Researcher: The target is a DUF6916 domain-containing protein from Pseudomonadota, possibly a single domain of it: MHPSLELFTPLLGTDFTVETQAGPVVLRLEGCTEAPRRGLPEQFRAPLSLIFSGPRQPILAQDNFAVEHPVLAHQVWCIAPVMPPLPGTQGSVATPPDRQRYQVLFA

The starting binder is a nanobody, numbered sequentially along its chain: QVQLVESGGGLVQAGGSLRLSCAASGSTSGIINRGWYRQAPGKQRELVAAISSRGRTAYADSVKGRFTLSRDNAKNTVYLQMNSLKPEDTAVYYCNVRSSGSYWGQGTQVTVSS

Here is the predicted structure of the unmutated complex.
């Protein structure tokens, strides 16, 4: 699987199931955007950032998780909880305030 | 190579129903998932419904409870039953098969008048 905006943009608002030791946790894809290059040369594609929301409990600590979605083959992703962006932050993906925010980055 | 043929689109009044069909032929072993996407003018293509080889389904929130994806493995065909149609469901609907690659149908227009 090659992550791309083309692959994930149609999947916005759909559910991804994350397998944890305590059972499945369902995350919703809230956004997909190109991430800052942070030194990556211009001839390479920009890194891809996925923003998910999930239930307030349980909170997933940063780790590698098996992820299932009907459109994707089996995936293992590093999923990290992240802070909501400050109000007015340009270009940021919003998440519902009653849900926990997560990020997955692909370099 | 997978070839996909869509059918069943058309014009319908709000509240009505349509059933889309997508028959697959060619090299159909190794299919990971099948589904329907839609694209309205000026909008990005979005997933409507998908079903994995294990039979798990996903639906866009906007269609949950109204649309039902089903499959007939003997005919290599998936169906999208669309009930309680709304004007915002107006779009070109594309069937998709994912295996070693991603294969798309030609698209079928669905138009829901108010």
């Amino acid at each position: 699987m090659h992550p791309s905006l083309e692959l994930f943009t149609p999947l916005l608002g759909t559910d991804f199931t994350v397998e944890t030791q305590a059972g499945p946790v369902v995350l919703r894809l809230e956004g997909c955007t190109e991430a800052p290059r942070r030194g990556l040369p211009e001839q390479f594609r920009a890194p891809l950032s996925l923003i998910f929301s999930g239930p307030r409990q349980p909170i997933l600590a940063q780790d590698n998780f098996a992820v299932e979605h009907p459109v994707l083959a089996h995936q293992v992703w590093c999923i990290a909880p992240v802070m909501p962006p400050l109000p007015g932050t340009q270009g940021s993906v919003a998440t519902p305030p009653d849900r926990q925010r997560y990020q997955v980055l692909f370099a | 190579q997978v070839q996909l043929v869509e059918s069943g689109g058309g014009l319908v009044q709000a509240g009505g129903s349509l059933r889309l069909s997508c028959a697959a032929s060619g090299s159909t072993s190794g299919i990971i998932n099948r589904g329907w996407y839609r694209q309205a003018p000026g909008k990005q293509r979005e997933l409507v419904a998908a079903i994995s080889s294990r039979g798990r389904t996903a639906y866009a929130d906007s269609v949950k409870g109204r649309f039902t994806l089903s499959r007939d493995n003997a005919k290599n065909t998936v169906y999208l039953q669309m009930n309680s149609l709304k004007p915002e469901d107006t779009a070109v609907y594309y069937c998709n098969v994912r295996s070693s690659g991603s294969y798309w149908g030609q698209g079928t227009q669905v138009t829901v008048s108010s």

Where do they meet?

Modeller: Mainly at the target's Pro70 to Ala73 loop and a helix around Pro10. On the binder, CDR1 residues Ile32 and Asn33 and CDR2 residues Ser52 and Ala58 lie against the loop, while framework residues Tyr37, Gln44 and Leu47 meet the helix. All structures and outcomes here are computed, not measured.

Researcher: What comes of giving the binder tryptophan in place of Ala58 and tyrosine in place of Arg98?

Modeller: Ala58 rests on target Pro70; Arg98, in CDR3, grazes target Leu7 and Val71. Computed binding goes down sharply. No reliable pose emerges, and neither mutation can be blamed separately.

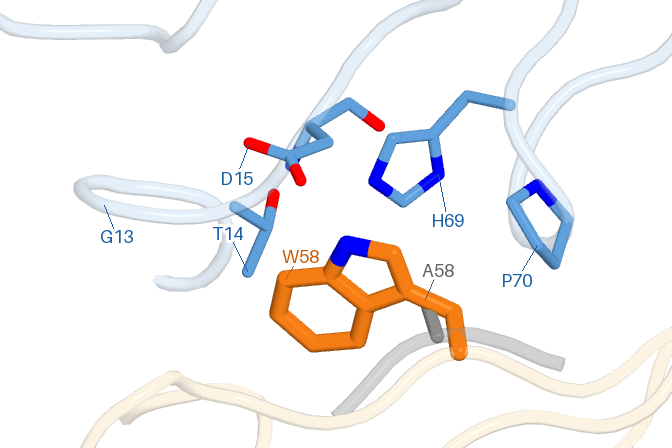
Tryptophan (orange) in place of Ala58 (gray), overlaid near target Thr14, His69 and Pro70 (blue). Here and below, any dashes link polar atoms that lie close in one sampled model; the text follows the consensus of the predictions, so the two can differ.

Researcher: And serine in place of Arg98, alone?

Modeller: This is predicted to impair binding severely, leaving the pose uncertain. Despite its light contacts, arginine may supply needed reach or charge.

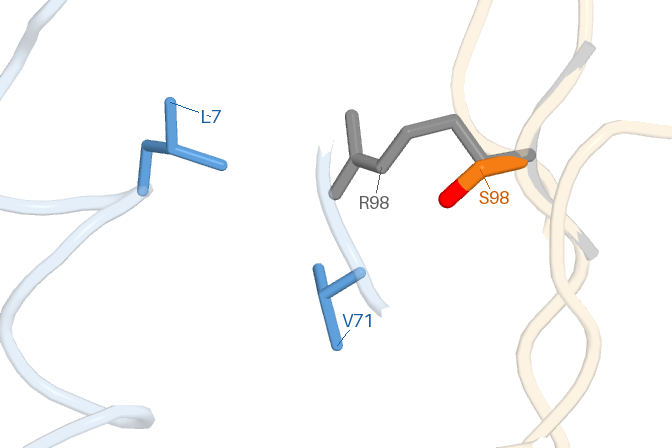
Serine in place of Arg98, overlaid near target Leu7 and Val71.

Researcher: What about serine in place of Ala50?

Modeller: This CDR2 alanine brushes target Pro70 and Val71. The variant is far inferior by the score and cannot be placed confidently. A hydroxyl may be unwelcome beside those nonpolar residues.

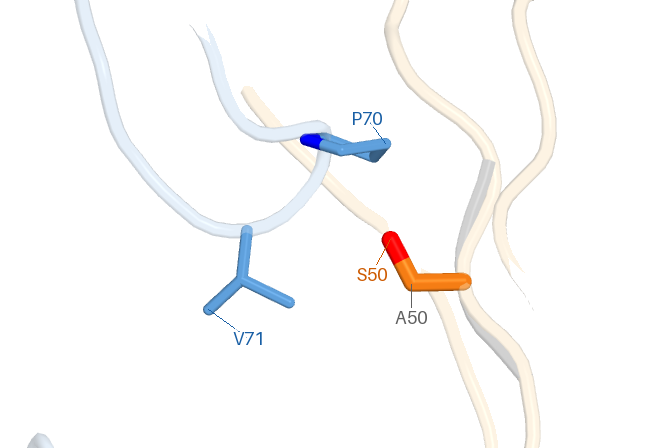
Serine in place of Ala50, overlaid near target Pro70 and Val71.

Researcher: How does aspartate in place of Arg56 fare?

Modeller: Arg56, in CDR2, skims target Thr17 and Pro70. The mutation is predicted to diminish binding. There is no dependable pose, though repulsion from nearby target Glu68 is conceivable.

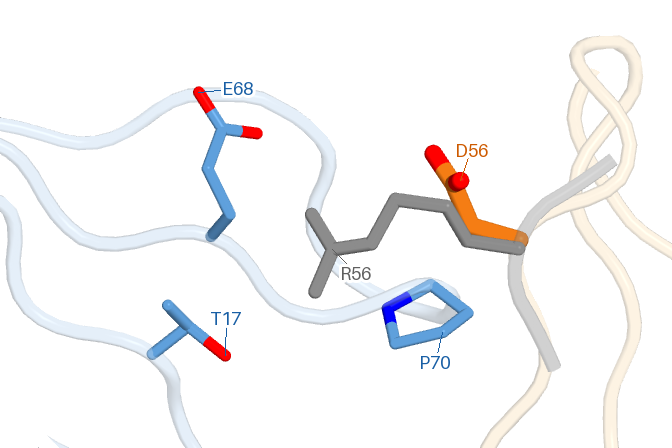
Aspartate in place of Arg56, with target Thr17, Glu68 and Pro70.

Researcher: And isoleucine in place of its neighbor Thr57?

Modeller: Thr57 only just reaches target Pro70. Computed binding is essentially unchanged. Isoleucine makes the same marginal contact, and the starting design remains the baseline.

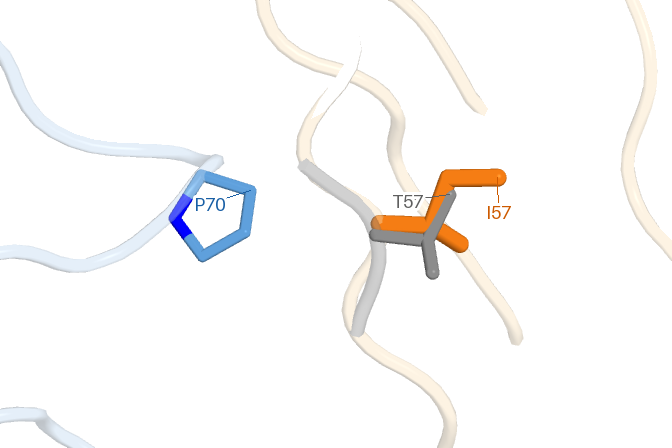
Isoleucine in place of Thr57, with target Pro70.

Researcher: What does phenylalanine in place of Asn33 do?

Modeller: Asn33 sits against target Pro70 and Val71 and hydrogen-bonds to their backbone. The mutation is predicted to destabilize the complex greatly. No clear pose results; the ring may be too large to sit so near the loop.

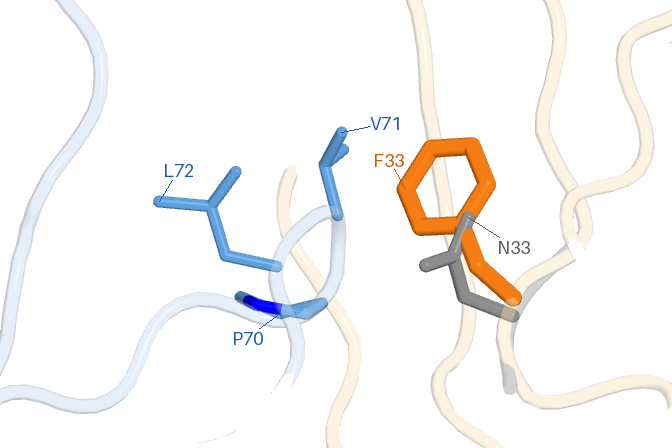
Phenylalanine in place of Asn33, overlaid near target Pro70, Val71 and Leu72.

Researcher: How about serine in place of Thr57 with proline in place of Arg98?

Modeller: Thr57 lightly touches target Pro70, and Arg98 target Leu7 and Val71. Computed binding goes down steeply, without a settled pose. Losing arginine is the likelier cause, though the pair doesn't isolate it.

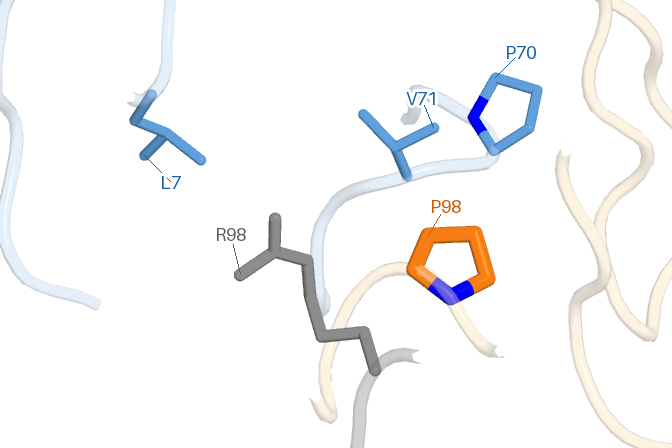
Proline in place of Arg98, with target Leu7, Pro70 and Val71.

Researcher: And arginine in place of Tyr59?

Modeller: Tyr59, in CDR2, grazes target Thr14. This variant is superior by the score and becomes the baseline. The arginine makes no consistent target contact, so the contacts don't explain the gain.

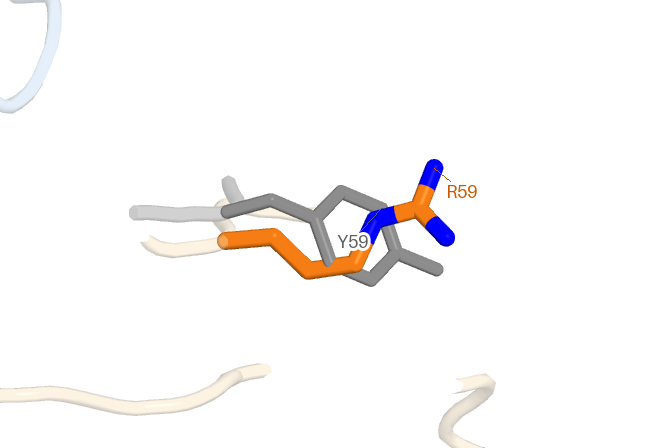
Arginine in place of Tyr59, with no target residue close enough to draw.

Researcher: What about arginine in place of Ile32 with leucine in place of Asn33?

Modeller: Ile32 leans on target Ala73, while Asn33 hydrogen-bonds to the loop's backbone. Together the mutations are predicted to diminish binding greatly. The pose is unresolved; charge at a nonpolar contact or crowding by leucine could be responsible.

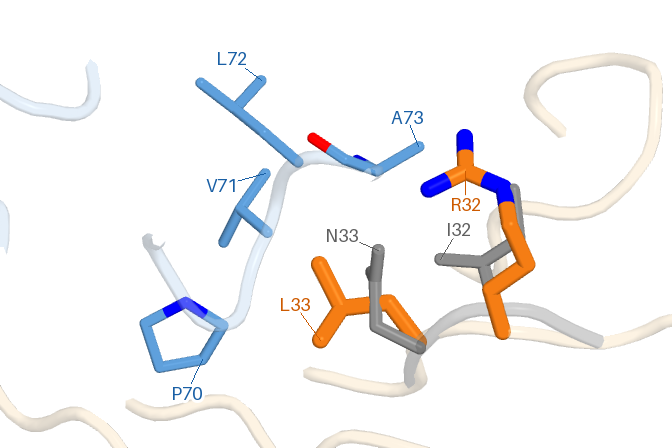
Arginine in place of Ile32 and leucine in place of Asn33, overlaid near target Pro70 to Ala73.

Researcher: And glutamine in place of Arg56 with asparagine in place of Arg98?

Modeller: Arg56 now skims target Glu68 and Pro70, and Arg98 still grazes target Leu7 and Val71. The variant is far inferior by the score, with no trustworthy pose. Shortening residue 98 may be enough to account for that.

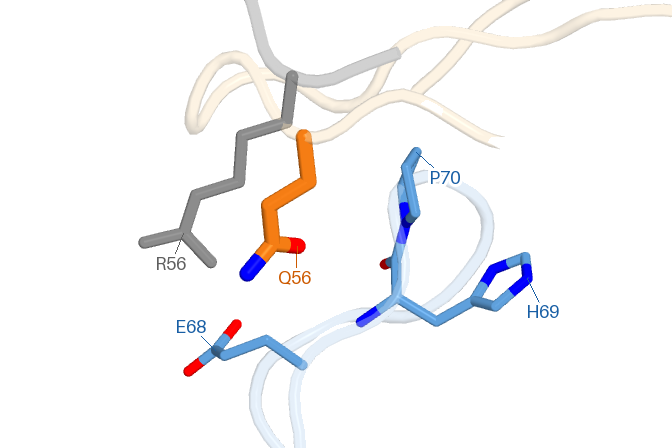
Glutamine in place of Arg56, overlaid near target Glu68, His69 and Pro70.

Researcher: What of serine in place of Ala58 with isoleucine in place of Arg98?

Modeller: The alanine contacts target Pro70, and the arginine borders target Leu7 and Val71. The pair is predicted to impair binding badly. No convincing pose appears, and the two effects can't be separated here.

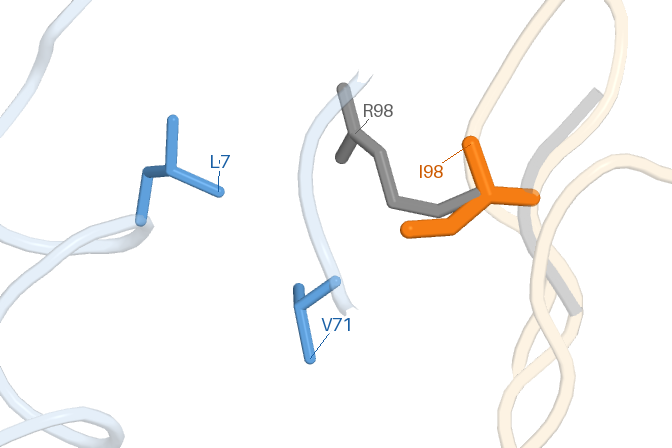
Isoleucine in place of Arg98, overlaid near target Leu7 and Val71.

Researcher: How do serine in place of Arg56 and isoleucine in place of Ala58 fare?

Modeller: Arg56 brushes target Glu68 and Pro70, and Ala58 rests on that proline. Computed binding goes up, and both mutations join the baseline. Ser56 hardly reaches target Pro70, whereas Ile58 spans target Thr14, His69 and Pro70. That broader packing plausibly helps, although serine may contribute.

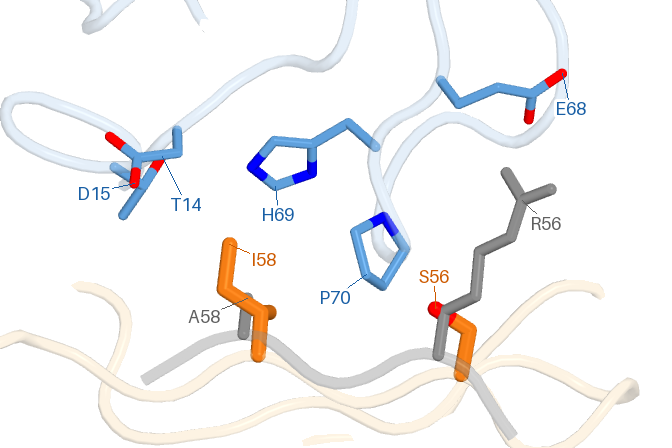
Serine in place of Arg56 and isoleucine in place of Ala58, with target Thr14, Glu68, His69 and Pro70.

Researcher: On this baseline, what does isoleucine in place of Arg98 do alone?

Modeller: Arg98 keeps its faint contacts with target Leu7 and Val71. Replacing it is predicted to destabilize the complex severely, and the pose becomes uncertain. Hydrophobicity alone apparently cannot substitute for arginine's long chain and polar tip.

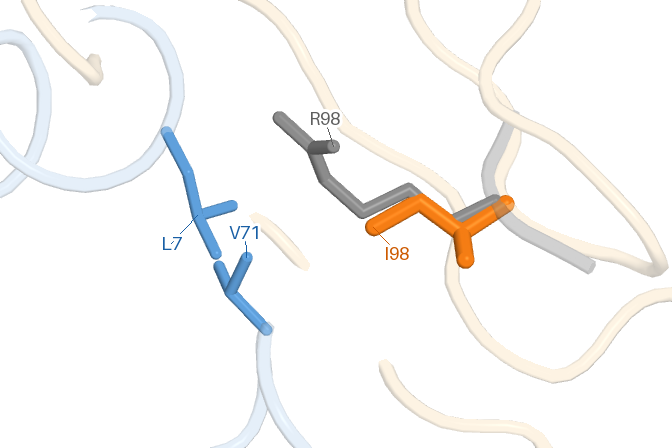
Isoleucine in place of Arg98, overlaid beside target Leu7 and Val71.

Researcher: And tyrosine in place of Ala50?

Modeller: Ala50 now just grazes target Val71. By the score, the variant is greatly inferior, and it lacks a reliable pose. Since serine also fares poorly, this spot probably suits something both small and nonpolar.

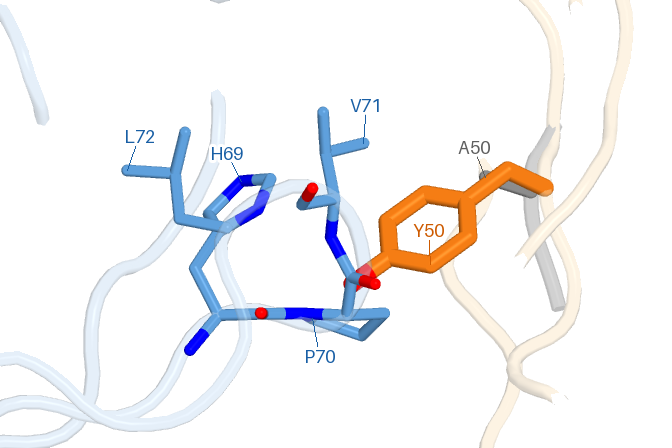
Tyrosine in place of Ala50, overlaid near target His69 to Leu72.

Researcher: What about isoleucine in place of Ser52 with leucine in place of Ile58?

Modeller: Both existing residues press on target Pro70, with Ile58 also reaching target Thr14 and His69. Computed binding goes down heavily, and no firm pose emerges. Added bulk at 52 or altered branching at 58 could spoil the fit.

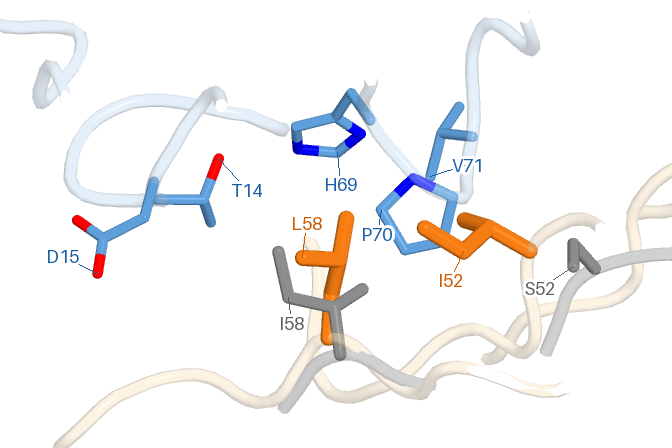
Isoleucine in place of Ser52 and leucine in place of Ile58, overlaid near target Thr14, His69 and Pro70.

Researcher: And asparagine in place of Ile58 with isoleucine in place of Arg98?

Modeller: Ile58 covers that same patch, while Arg98 skims target Leu7 and Val71. The combination is predicted to diminish binding sharply, leaving no clear pose. Isoleucine at 98 is damaging alone, so this says little about asparagine.

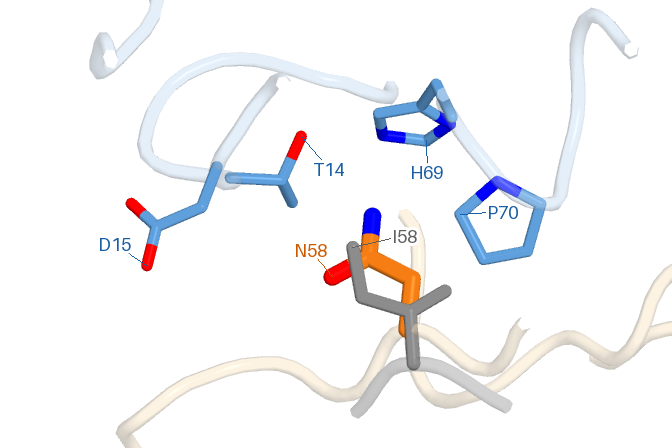
Asparagine in place of Ile58, overlaid near target Thr14, His69 and Pro70.

Researcher: What does alanine in place of Asn33 do?

Modeller: Asn33 lies against target Pro70 and Val71, hydrogen-bonding to the valine's backbone. The mutation is predicted to improve binding and enters the baseline. Ala33 simply nestles against target Val71. The hydrogen bond appears dispensable and, given the phenylalanine result, small size may matter more.

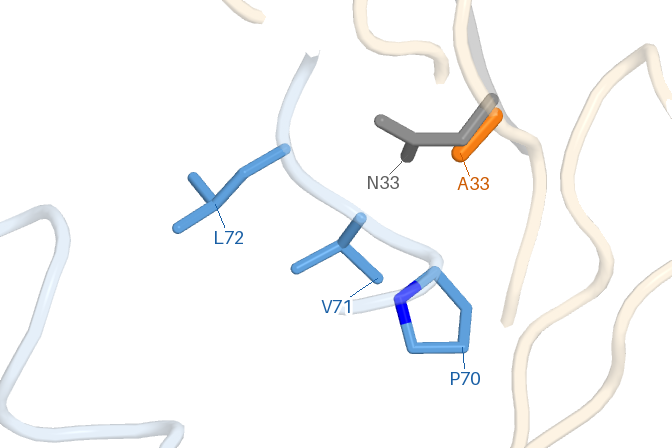
Alanine in place of Asn33, with target Pro70, Val71 and Leu72.

Researcher: How about arginine in place of Ser52?

Modeller: Ser52 sits on target Pro70. The variant is far inferior by the score. Arg52 keeps that contact and hydrogen-bonds to the backbone of target His69, Pro70 and Leu72, but binder Ile58 loses its packing against target His69. Accommodating the long side chain may shift the fit, costing more than the new bonds return.

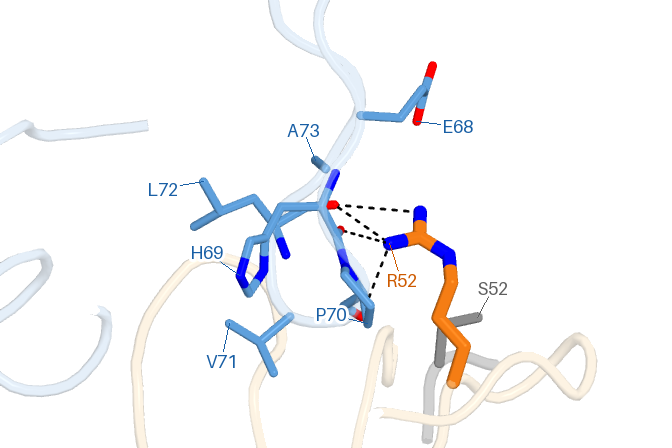
Arginine in place of Ser52, with target His69, Pro70 and Leu72.

Researcher: Which design is best overall?

Modeller: The one carrying Ala33, Ser56, Ile58 and Arg59. It is far superior to the start by the score, with a moderately confident predicted interface. Its sequence is: QVQLVESGGGLVQAGGSLRLSCAASGSTSGIIARGWYRQAPGKQRELVAAISSRGSTIRADSVKGRFTLSRDNAKNTVYLQMNSLKPEDTAVYYCNVRSSGSYWGQGTQVTVSS

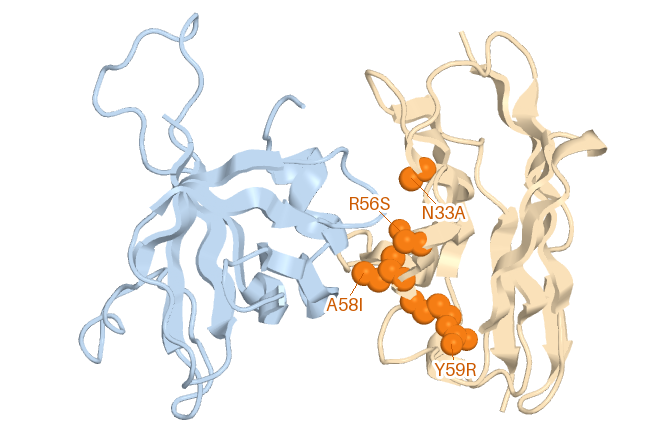
The final complex, with the target pale blue, the binder pale orange and side chains that differ from the start as orange spheres.

Researcher: So what does this target want from a binder?

Modeller: The predictions favor a close, largely nonpolar fit around its loop. Binder Ile32 covers target Leu72 and Ala73, small Ala33 meets target Val71, compact Ser52 meets target Pro70, and branched Ile58 bridges target Thr14, His69 and Pro70. Binder Arg98, which in the final model lies against target Leu7 and hydrogen-bonds to the backbone of target Val71, is worth keeping, as every variant lacking it is far inferior by the score.

The binder's framework holds the helix, with Tyr37 on target Pro10 and Gln44 on target Thr9. Binder Leu47 shares a backbone hydrogen bond with that proline and contacts target Leu11 and Val71. No variant probes these positions.

The predictions also favor arginine at binder position 59, for unclear reasons. They disfavor bulk at 33 or 52, a polar or large side chain at 50, and aspartate at 56. Extra hydrogen bonds to the loop are no guarantee of better computed binding.